Side-chain swaps in a minibinder against a bacterial pathogenicity island protein

A tryptophan stands out at this site on the target, a bacterial pathogenicity island protein. It sits on a helix beside an exposed strand edge, with a long loop of hydrophobic and acidic residues nearby.

Target sequence: MIKKIKDIIKLEVNYLNRIDKDNTDNDGIILKANNNVNLPNEDNEAYVEIIFTMRSVESNSWENEKNKKRILDDENDQNIIGKLRVNYKIICDFSTEREEKMRDALLEIIEPYFRKEVETLLSNMKLPNFILPYRFWENEDN

Starting minibinder, 64 residues: MSRERLERLIELVAEFFASPEAYAELLADVPPAARPDPAYMFRLRDSGELEAYAIYVDPDDEAQ

The predicted pose of the binder on its target:
């Protein structure tokens, strides 16, 4: 259990804006978020990385993309029109807890900060804002 | 797609995410074991309606 948050430090933010490179044949988008969580170490330091990707979809590729089993990120994918990668360091007091619950707690702590970064990406792309659903980046169901 | 169409698409996505009922309905057909891969496809139909799908990894295929 995380008992006290002493500090949240944004170590790195990377924005990729390719809105001007969008293909005119595209008629859709794919939104994806991933996370990587390092649980607190012996120095009470945890790390959270969240990656948010906006990828456009060509009209003739829609059915193929819909049938894929997993969307894989490729830095050379020309259809990525927006991407955000954020790394946070969290300094906290914690007690022993199940790994899954500790990951959930860390992601919950970061959620408002990451939503602010998504808002910034959309603003920089001159797109309307939206609020990601609660726990949009969750990769596992309990 | 034109900037105007993309802006309209994102406006509809914002409305979609603001509706707990719409989001829950999208996920209703996704097996619980497959829900950990949170990717979503959106496009704007010629009618102006939003088309939305959840994309997930089938657990059986991952075990191959």
């Amino acid at each position: 259990m995380i008992k006290k948050i002493k500090d949240i430090i944004k170590l790195e933010v990377n924005y990729l804006n390719r809105i001007d490179k969008d293909n005119t044949d595209n008629d859709g988008i794919i939104l994806k978020a991933n996370n990587n969580v390092n649980l607190p170490n012996e120095d009470n330091e945890a790390y959270v990385e969240i990656i948010f990707t906006m990828r456009s979809v060509e009209s003739n590729s829609w059915e193929n993309e819909k049938n894929k089993k997993r969307i894989l990120d490729d830095e050379n994918d020309q259809n990525i029109i927006g991407k955000l990668r954020v790394n946070y360091k969290i300094i906290c007091d914690f007690s022993t807890e199940r790994e899954e619950k500790m990951r959930d707690a860390l992601l919950e702590i970061i959620e408002p900060y990451f939503r602010k970064e998504v808002e910034t990406l959309l603003s920089n792309m001159k797109l309307p804002n939206f609020i990601l659903p609660y726990r949009f980046w969750e990769n596992e169901d309990n | 797609m034109s900037r105007e169409r993309l802006e309209r698409l994102i406006e509809l996505v914002a409305e979609f995410f603001a509706s707990p009922e719409a989001y829950a309905e999208l996920l209703a057909d996704v097996p619980p074991a497959a829900r950990p891969d949170p990717a979503y496809m959106f496009r704007l139909r010629d009618s102006g309606e939003l088309e939305a799908y959840a994309i997930y990894v089938d657990p059986d295929d991952e075990a191959q």

Every structure and binding change here is a computational prediction, with nothing measured. At the start, the binder's first strand pairs with the backbone of target Ile29 and Leu31, and both its strands touch target Trp62. Its first helix lies against target Leu127, Pro128 and Phe130 in the long loop. All swaps are in the binder, each candidate being made from and compared with the best design so far.

Met41→Phe, in the first strand, is predicted to stabilize the complex. Methionine touches target Ile30, Trp62, Glu65 and Lys66. Phenylalanine keeps Ile30 and Trp62 but trades the charged residues for target Gly28, Val57 and Ser59, and binder Ile55 now meets the tryptophan as binder Arg43 and Glu51 leave it. A rigid ring probably fills this largely nonpolar patch better than a flexible chain. Phe41 is carried forward.

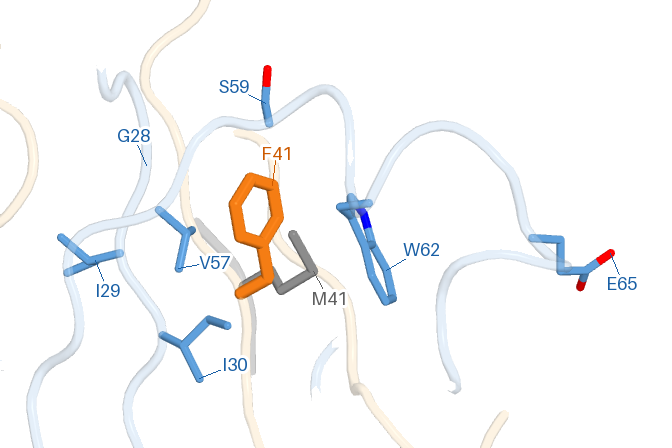
Met41→Phe, with the old side chain gray, the new one orange and target residues blue, including Ile30, Val57, Ser59 and Trp62. These views use one predicted model apiece and draw its polar contacts as dashes; a bond that most other predictions lack is treated as absent in the text.

Ala54→Gln + Ile55→Thr, in the second strand, makes the design less likely to bind, by the model. Position 54 has no lasting contact in either form. Isoleucine rests against target Ile30, Trp62 and Lys68, whereas threonine only grazes target Glu65, Lys66, Lys68 and Ile71. Lost hydrophobic bulk at 55 is a plausible cause, though the swaps are not separated. Neither is kept.

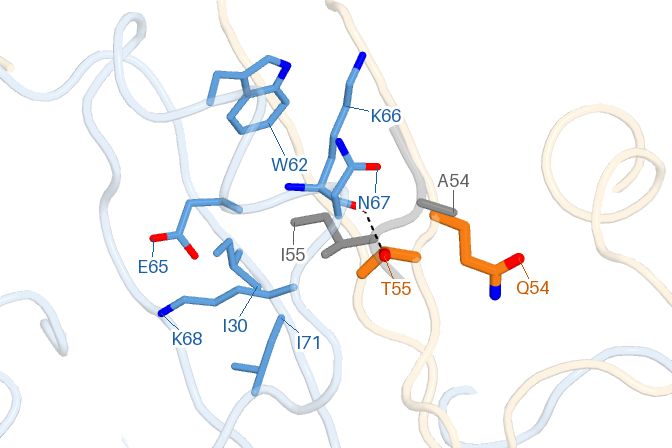
Ala54→Gln + Ile55→Thr, with target Ile30, Trp62, Lys68 and Ile71.

Ala39→Leu, in the first strand, is predicted to destabilize the complex. Both side chains touch target Lys32, so the larger one finds no new partner. Meanwhile, binder Ile55 loses target Ile30, and binder Met1 loses its backbone hydrogen bond to target Thr24. The added bulk may disturb neighboring packing, and alanine stays.

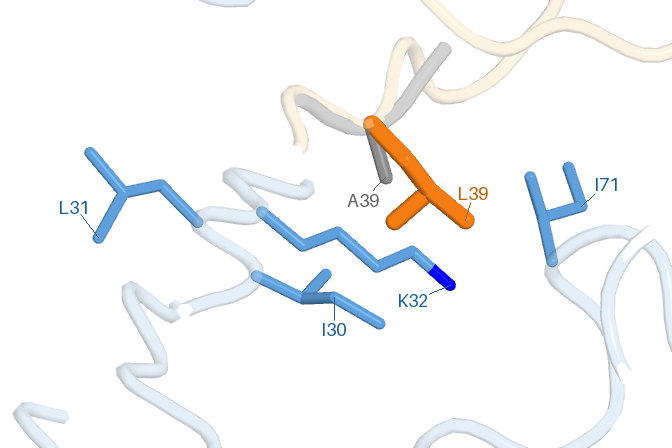
Ala39→Leu beside target Ile30, Leu31, Lys32 and Ile71.

Pro36→Asp, in the loop before the first strand, leaves predicted stability about the same. Proline brushes target Asn139, and aspartate makes an equally faint contact with target Trp137. Neither side chain appears to contribute much, and the swap is dropped.

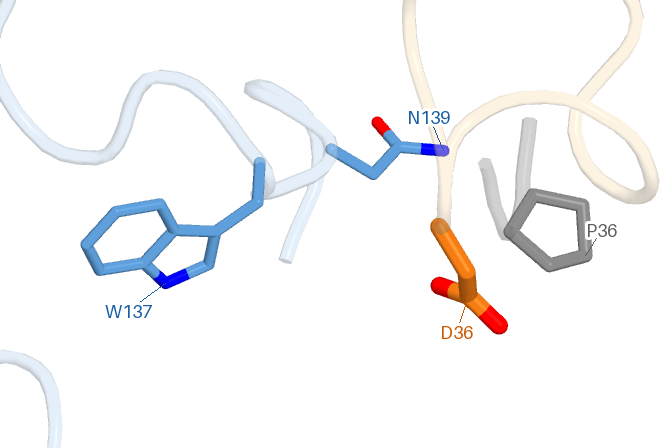
Pro36→Asp, with target Trp137 and Asn139.

With Arg35→Ala, in the same loop, the model finds the design about as likely to bind. Arginine's salt bridge to target Glu140 gives way to a glancing contact with target Asn139. The ion pair seems to be worth little, as is common where water competes for the charges. The best design so far retains arginine.

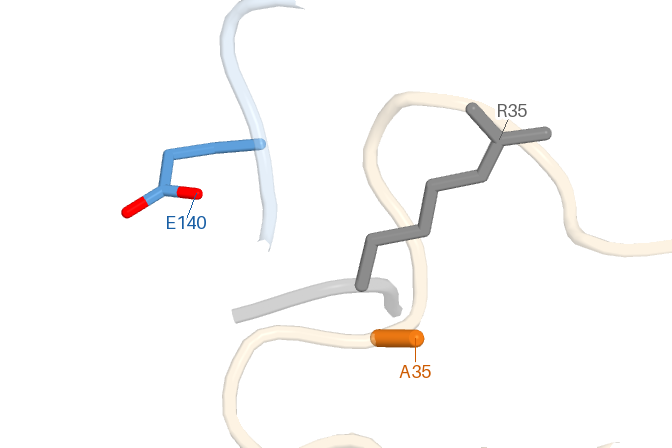
Arg35→Ala, with target Glu140.

Leu6→Ser, in the first helix, is predicted to destabilize the complex severely. Leucine nestles against target Ile19 and Leu127, while serine holds on to nothing. Binder Met1 also loses target Gly28, and binder Glu7 loses target Pro128. A small polar group presumably leaves the hydrophobic patch uncovered, so leucine remains.

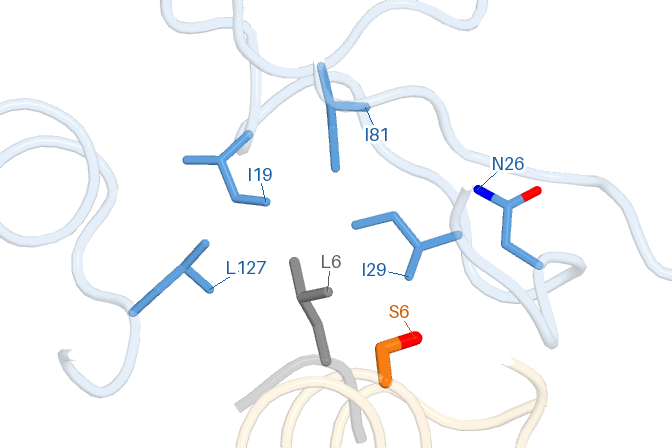
Leu6→Ser among target Ile19, Ile29, Ile81 and Leu127.

The candidate Leu9→Lys + Arg35→Glu, altering the first helix and the loop before the first strand, is far less likely to bind, by the model. Leucine's nonpolar contact with target Ile29 is replaced by a hydrogen bond from lysine to the backbone of target Asn26. Glutamate forfeits the salt bridge to target Glu140, and binder Arg43 loses its own to target Asp27. Since alanine is tolerated at 35, suspicion falls on the charge at 9, although glutamate might also be repelled by the target's acidic loop. Both swaps are discarded.

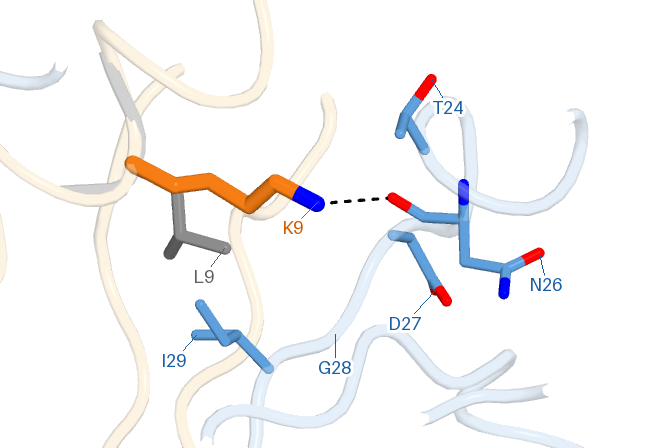
Leu9→Lys, with target Asn26, Asp27, Gly28 and Ile29.

Glu11→Phe + Tyr53→Arg, in the first helix and second strand, has little effect on predicted stability. Glutamate lies against target Pro128, which phenylalanine only skims. Arginine preserves tyrosine's contact with target Trp62 and adds a salt bridge to target Glu63. The swaps may each be neutral or may cancel, and neither is adopted.

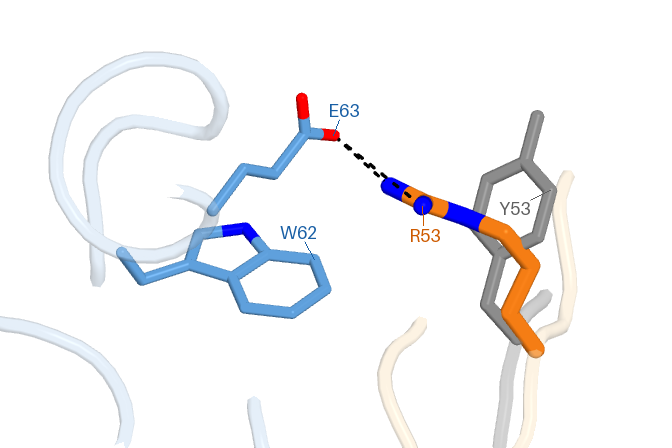
Tyr53→Arg beside target Trp62 and Glu63.

Arg3→Gly, at the start of the first helix, is predicted to destabilize the complex. Arginine donates hydrogen bonds to the backbone of target Met125 and Lys126, whereas glycine has no persistent contact. The swap likely removes a tether to the end of a target helix, and glycine may also fray the binder's own helix. Arg3 is retained.

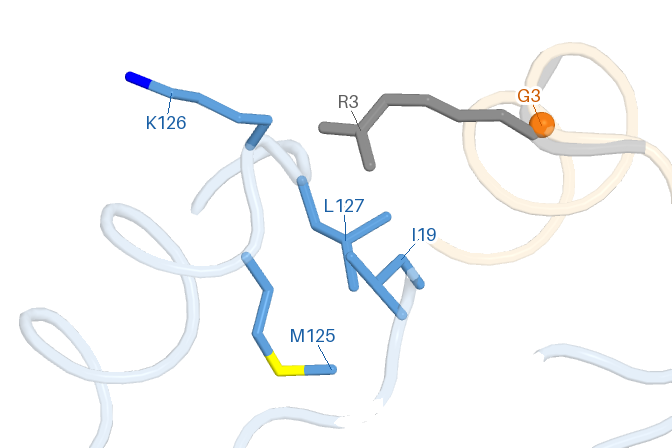
Arg3→Gly, with target Ile19, Met125, Lys126 and Leu127.

Gln64→Tyr, at the binder's C-terminus, makes binding about as likely as before, by the model. Glutamine has no regular partner, while tyrosine leans on target Lys69. Such a contact at a chain end may be too loose to matter, and the swap is set aside.

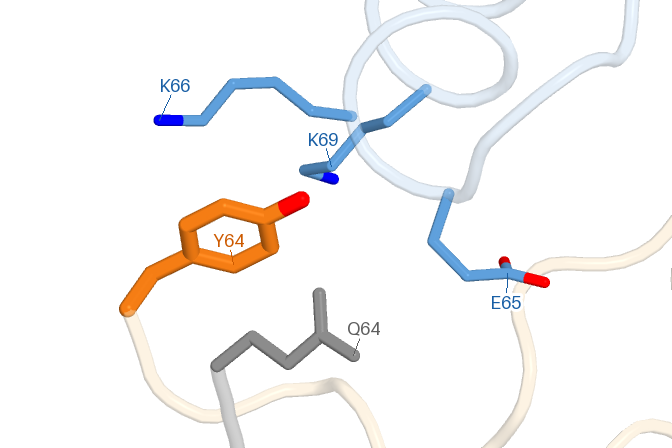
Gln64→Tyr, with the old binder laid onto the new pose near target Glu65, Lys66 and Lys69.

Phe17→Tyr, in the first helix, is predicted to destabilize the complex greatly. Phenylalanine sits among target Leu31, Phe130, Pro133 and Phe136, but tyrosine keeps only Phe130 and Pro133. The sole chemical difference is a hydroxyl, which suggests that this nonpolar pocket lacks the room or the hydrogen-bonding partner for it. Phenylalanine stays.

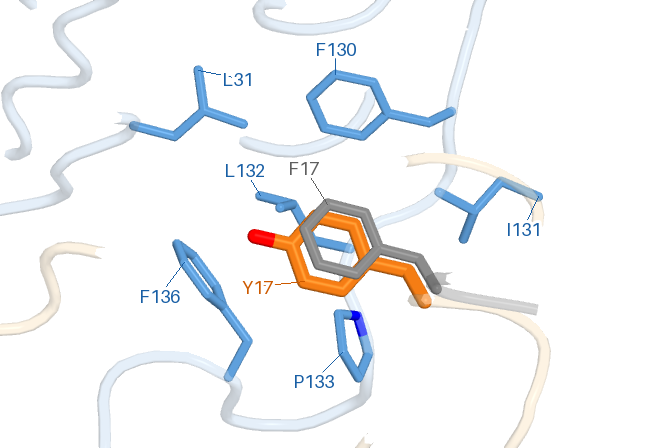
Phe17→Tyr among target Leu31, Phe130, Pro133 and Phe136.

Pro38→Val + Ile55→Leu, just before the first strand and within the second, makes the design more likely to bind, by the model. Valine, like proline, only brushes target Lys32. Leucine keeps isoleucine's contacts with target Ile30 and Trp62 and gives up target Lys68. The contacts do not explain the gain, and neither swap can be credited alone. Both enter the best design so far, alongside Phe41.

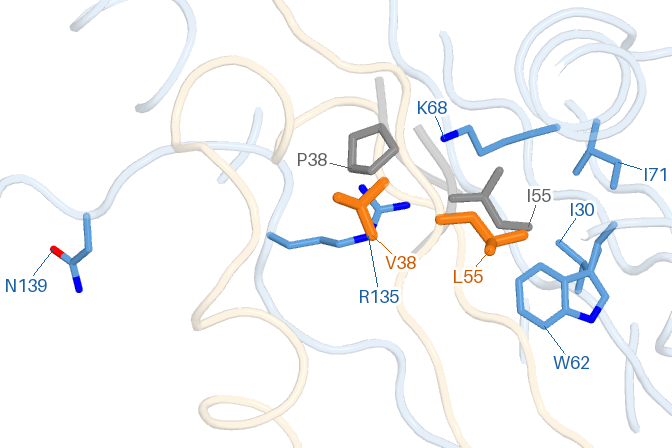
Pro38→Val + Ile55→Leu, with target Ile30, Trp62, Lys68, Arg135 and Asn139.

Tyr53→His, in the second strand, leaves the predicted stability of the complex essentially unchanged. Either ring rests on target Trp62, and binder Arg43 adds some packing against target Asp27. Together with the earlier arginine, this suggests that position 53 accepts various side chains able to lie against the tryptophan. Tyrosine remains.

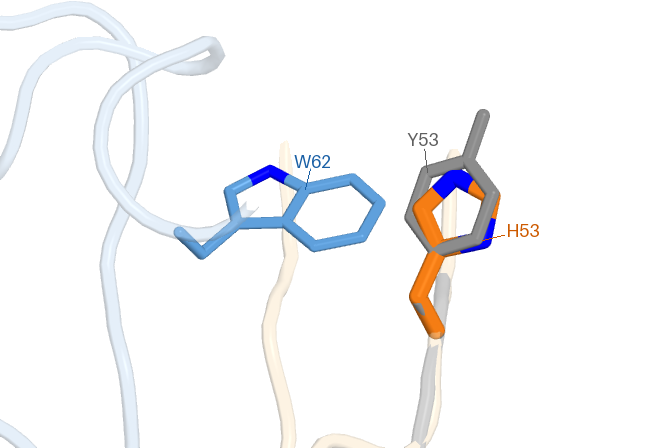
Tyr53→His beside target Trp62.

With Tyr40→Glu, in the first strand, the model finds the design much less likely to bind. Tyrosine's backbone pairs with that of target Leu31, but glutamate has no stable contact. The binder shifts on the target, and its Met1 changes backbone partners from target Asn23 and Asn26 to Asp22 and Thr24. Glutamate favors strands less than tyrosine does and brings charge near a nonpolar surface, either of which could undo the pairing. The swap is dropped.

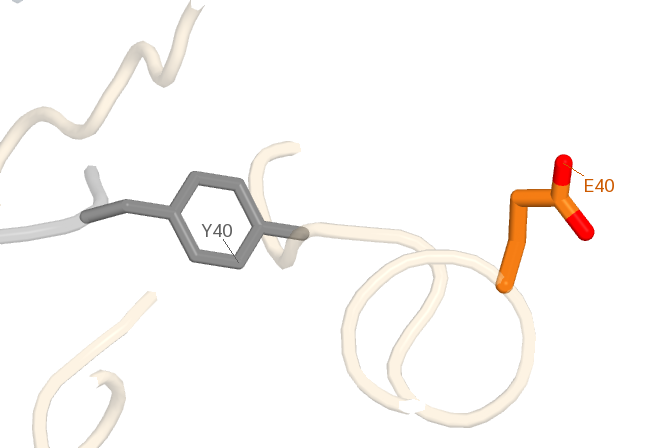
Tyr40→Glu, with the old binder laid onto the new pose and no target residue close enough to draw.

Leu55→Tyr, in the second strand, is predicted to be roughly neutral. Leucine touches target Ile30 and Trp62, whereas tyrosine turns to target Lys68 and Leu72. Binder Ala39 also gains Leu72, while binder Phe41 loses Trp62. One packing surface appears to substitute for another, and the best design so far keeps leucine.

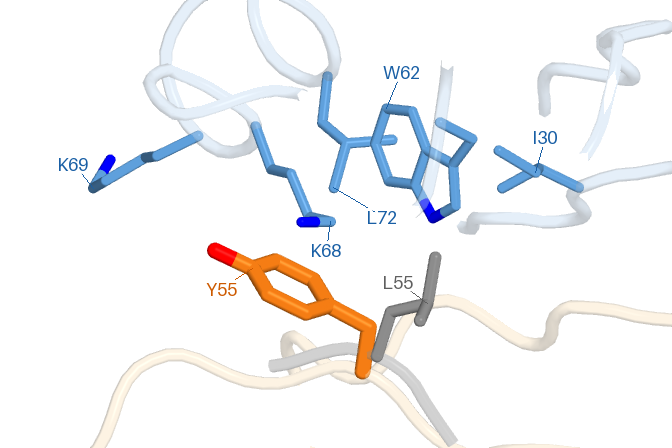
Leu55→Tyr, with target Ile30, Trp62, Lys68 and Leu72.

Pro36→Gly, in the loop before the first strand, is predicted to stabilize the complex. Proline at this stage has no lasting contact, but glycine's backbone forms hydrogen bonds with the backbone of target Glu138 and with target Asn139. Binder Pro32 now pairs with the backbone of target Glu140, and binder Phe17 reaches target Leu132. Aspartate also supplies the amide hydrogen that proline lacks, yet brings no gain, so glycine's flexibility or small size may be what lets the loops meet. That comparison is imperfect, because the aspartate candidate lacks Val38 and Leu55. Gly36 is carried forward.

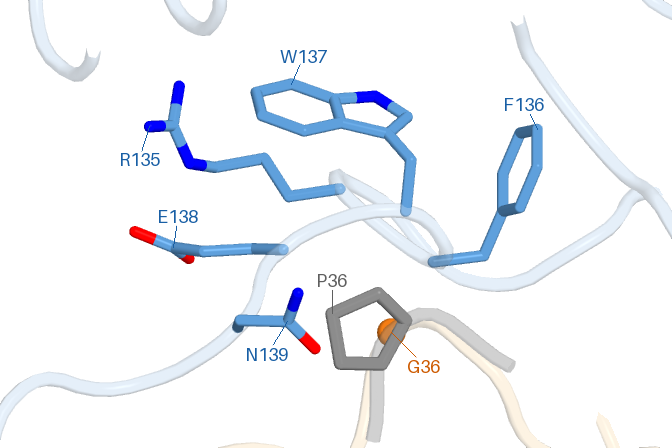
Pro36→Gly alongside target Phe136, Trp137, Glu138 and Asn139.

Val13→Arg + Ala39→Arg, in the first helix and first strand, leaves the design far less likely to bind, by the model. Arg13 keeps valine's contact with target Phe130, adds target Leu31 and hydrogen-bonds to the backbone of target Ile131. Arg39 reaches target Ile30, Ile71 and the Lys68 backbone, but puts its charge close to alanine's old partner, target Lys32. Binder Met1 loses its backbone pairing with target Asn23 and Asn26. Charge burial at 13, or crowding and repulsion at 39, could outweigh the added contacts. Neither swap is kept.

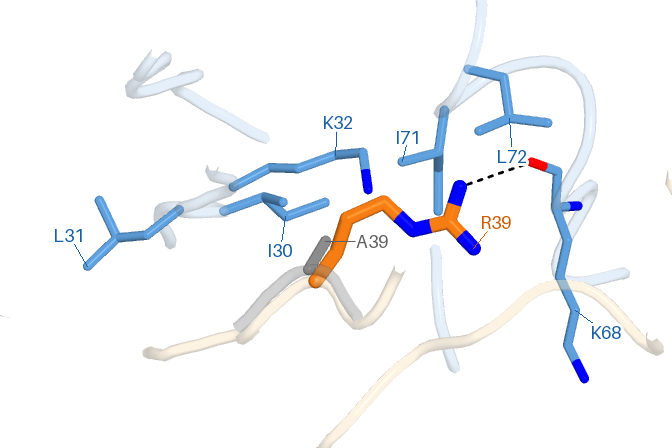
Ala39→Arg, with target Ile30, Lys32, Lys68 and Ile71.

The best design overall carries Pro36→Gly + Pro38→Val + Met41→Phe + Ile55→Leu. By the model it is far more likely to bind than the starting design, and its interface is predicted with confidence.

Final sequence: MSRERLERLIELVAEFFASPEAYAELLADVPPAARGDVAYFFRLRDSGELEAYALYVDPDDEAQ

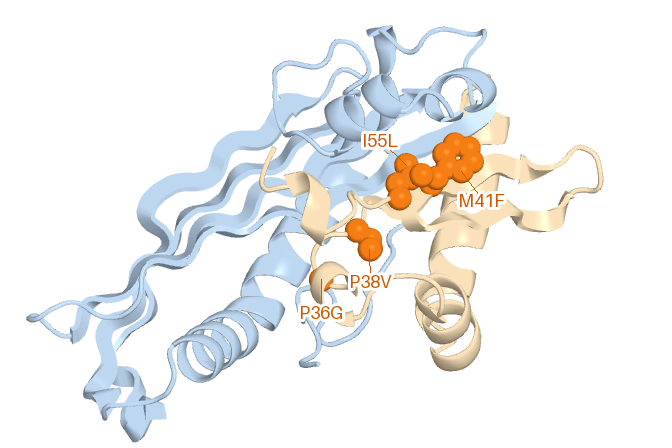
The whole final complex, with the target pale blue, the binder pale orange and the side chains that differ from the start as orange spheres.

The predictions favor a binder that pairs a strand with target Ile29 and Leu31 and covers the nonpolar surfaces on either side. Binder Tyr40 and Phe42 provide the pairing, and glutamate at 40 is strongly disfavored. Toward target Ile30 and Trp62, binder position 41 does better with phenylalanine than methionine, and 55 appears to want a sizable, mostly hydrophobic side chain. Position 39, next to target Lys32, seems best kept small and uncharged.

Along the binder's first helix, the predictions favor arginine at 3 to reach the target backbone, leucine at 6 against target Ile19 and Leu127, and phenylalanine at 17 in the pocket around target Phe130. Added polarity at 6 or 17 is very costly. Positions 9 and 13 probably should stay hydrophobic too, although that evidence comes from paired swaps.

In the binder's loop, glycine at 36 is favored, with backbone hydrogen bonds to target Glu138 and Asn139. Binder positions 11, 53 and 64 look permissive, and 35 tolerates alanine. Extra salt bridges or contacts at the rim bring no evident predicted gain, so they are a poor trade for strand pairing or close nonpolar packing.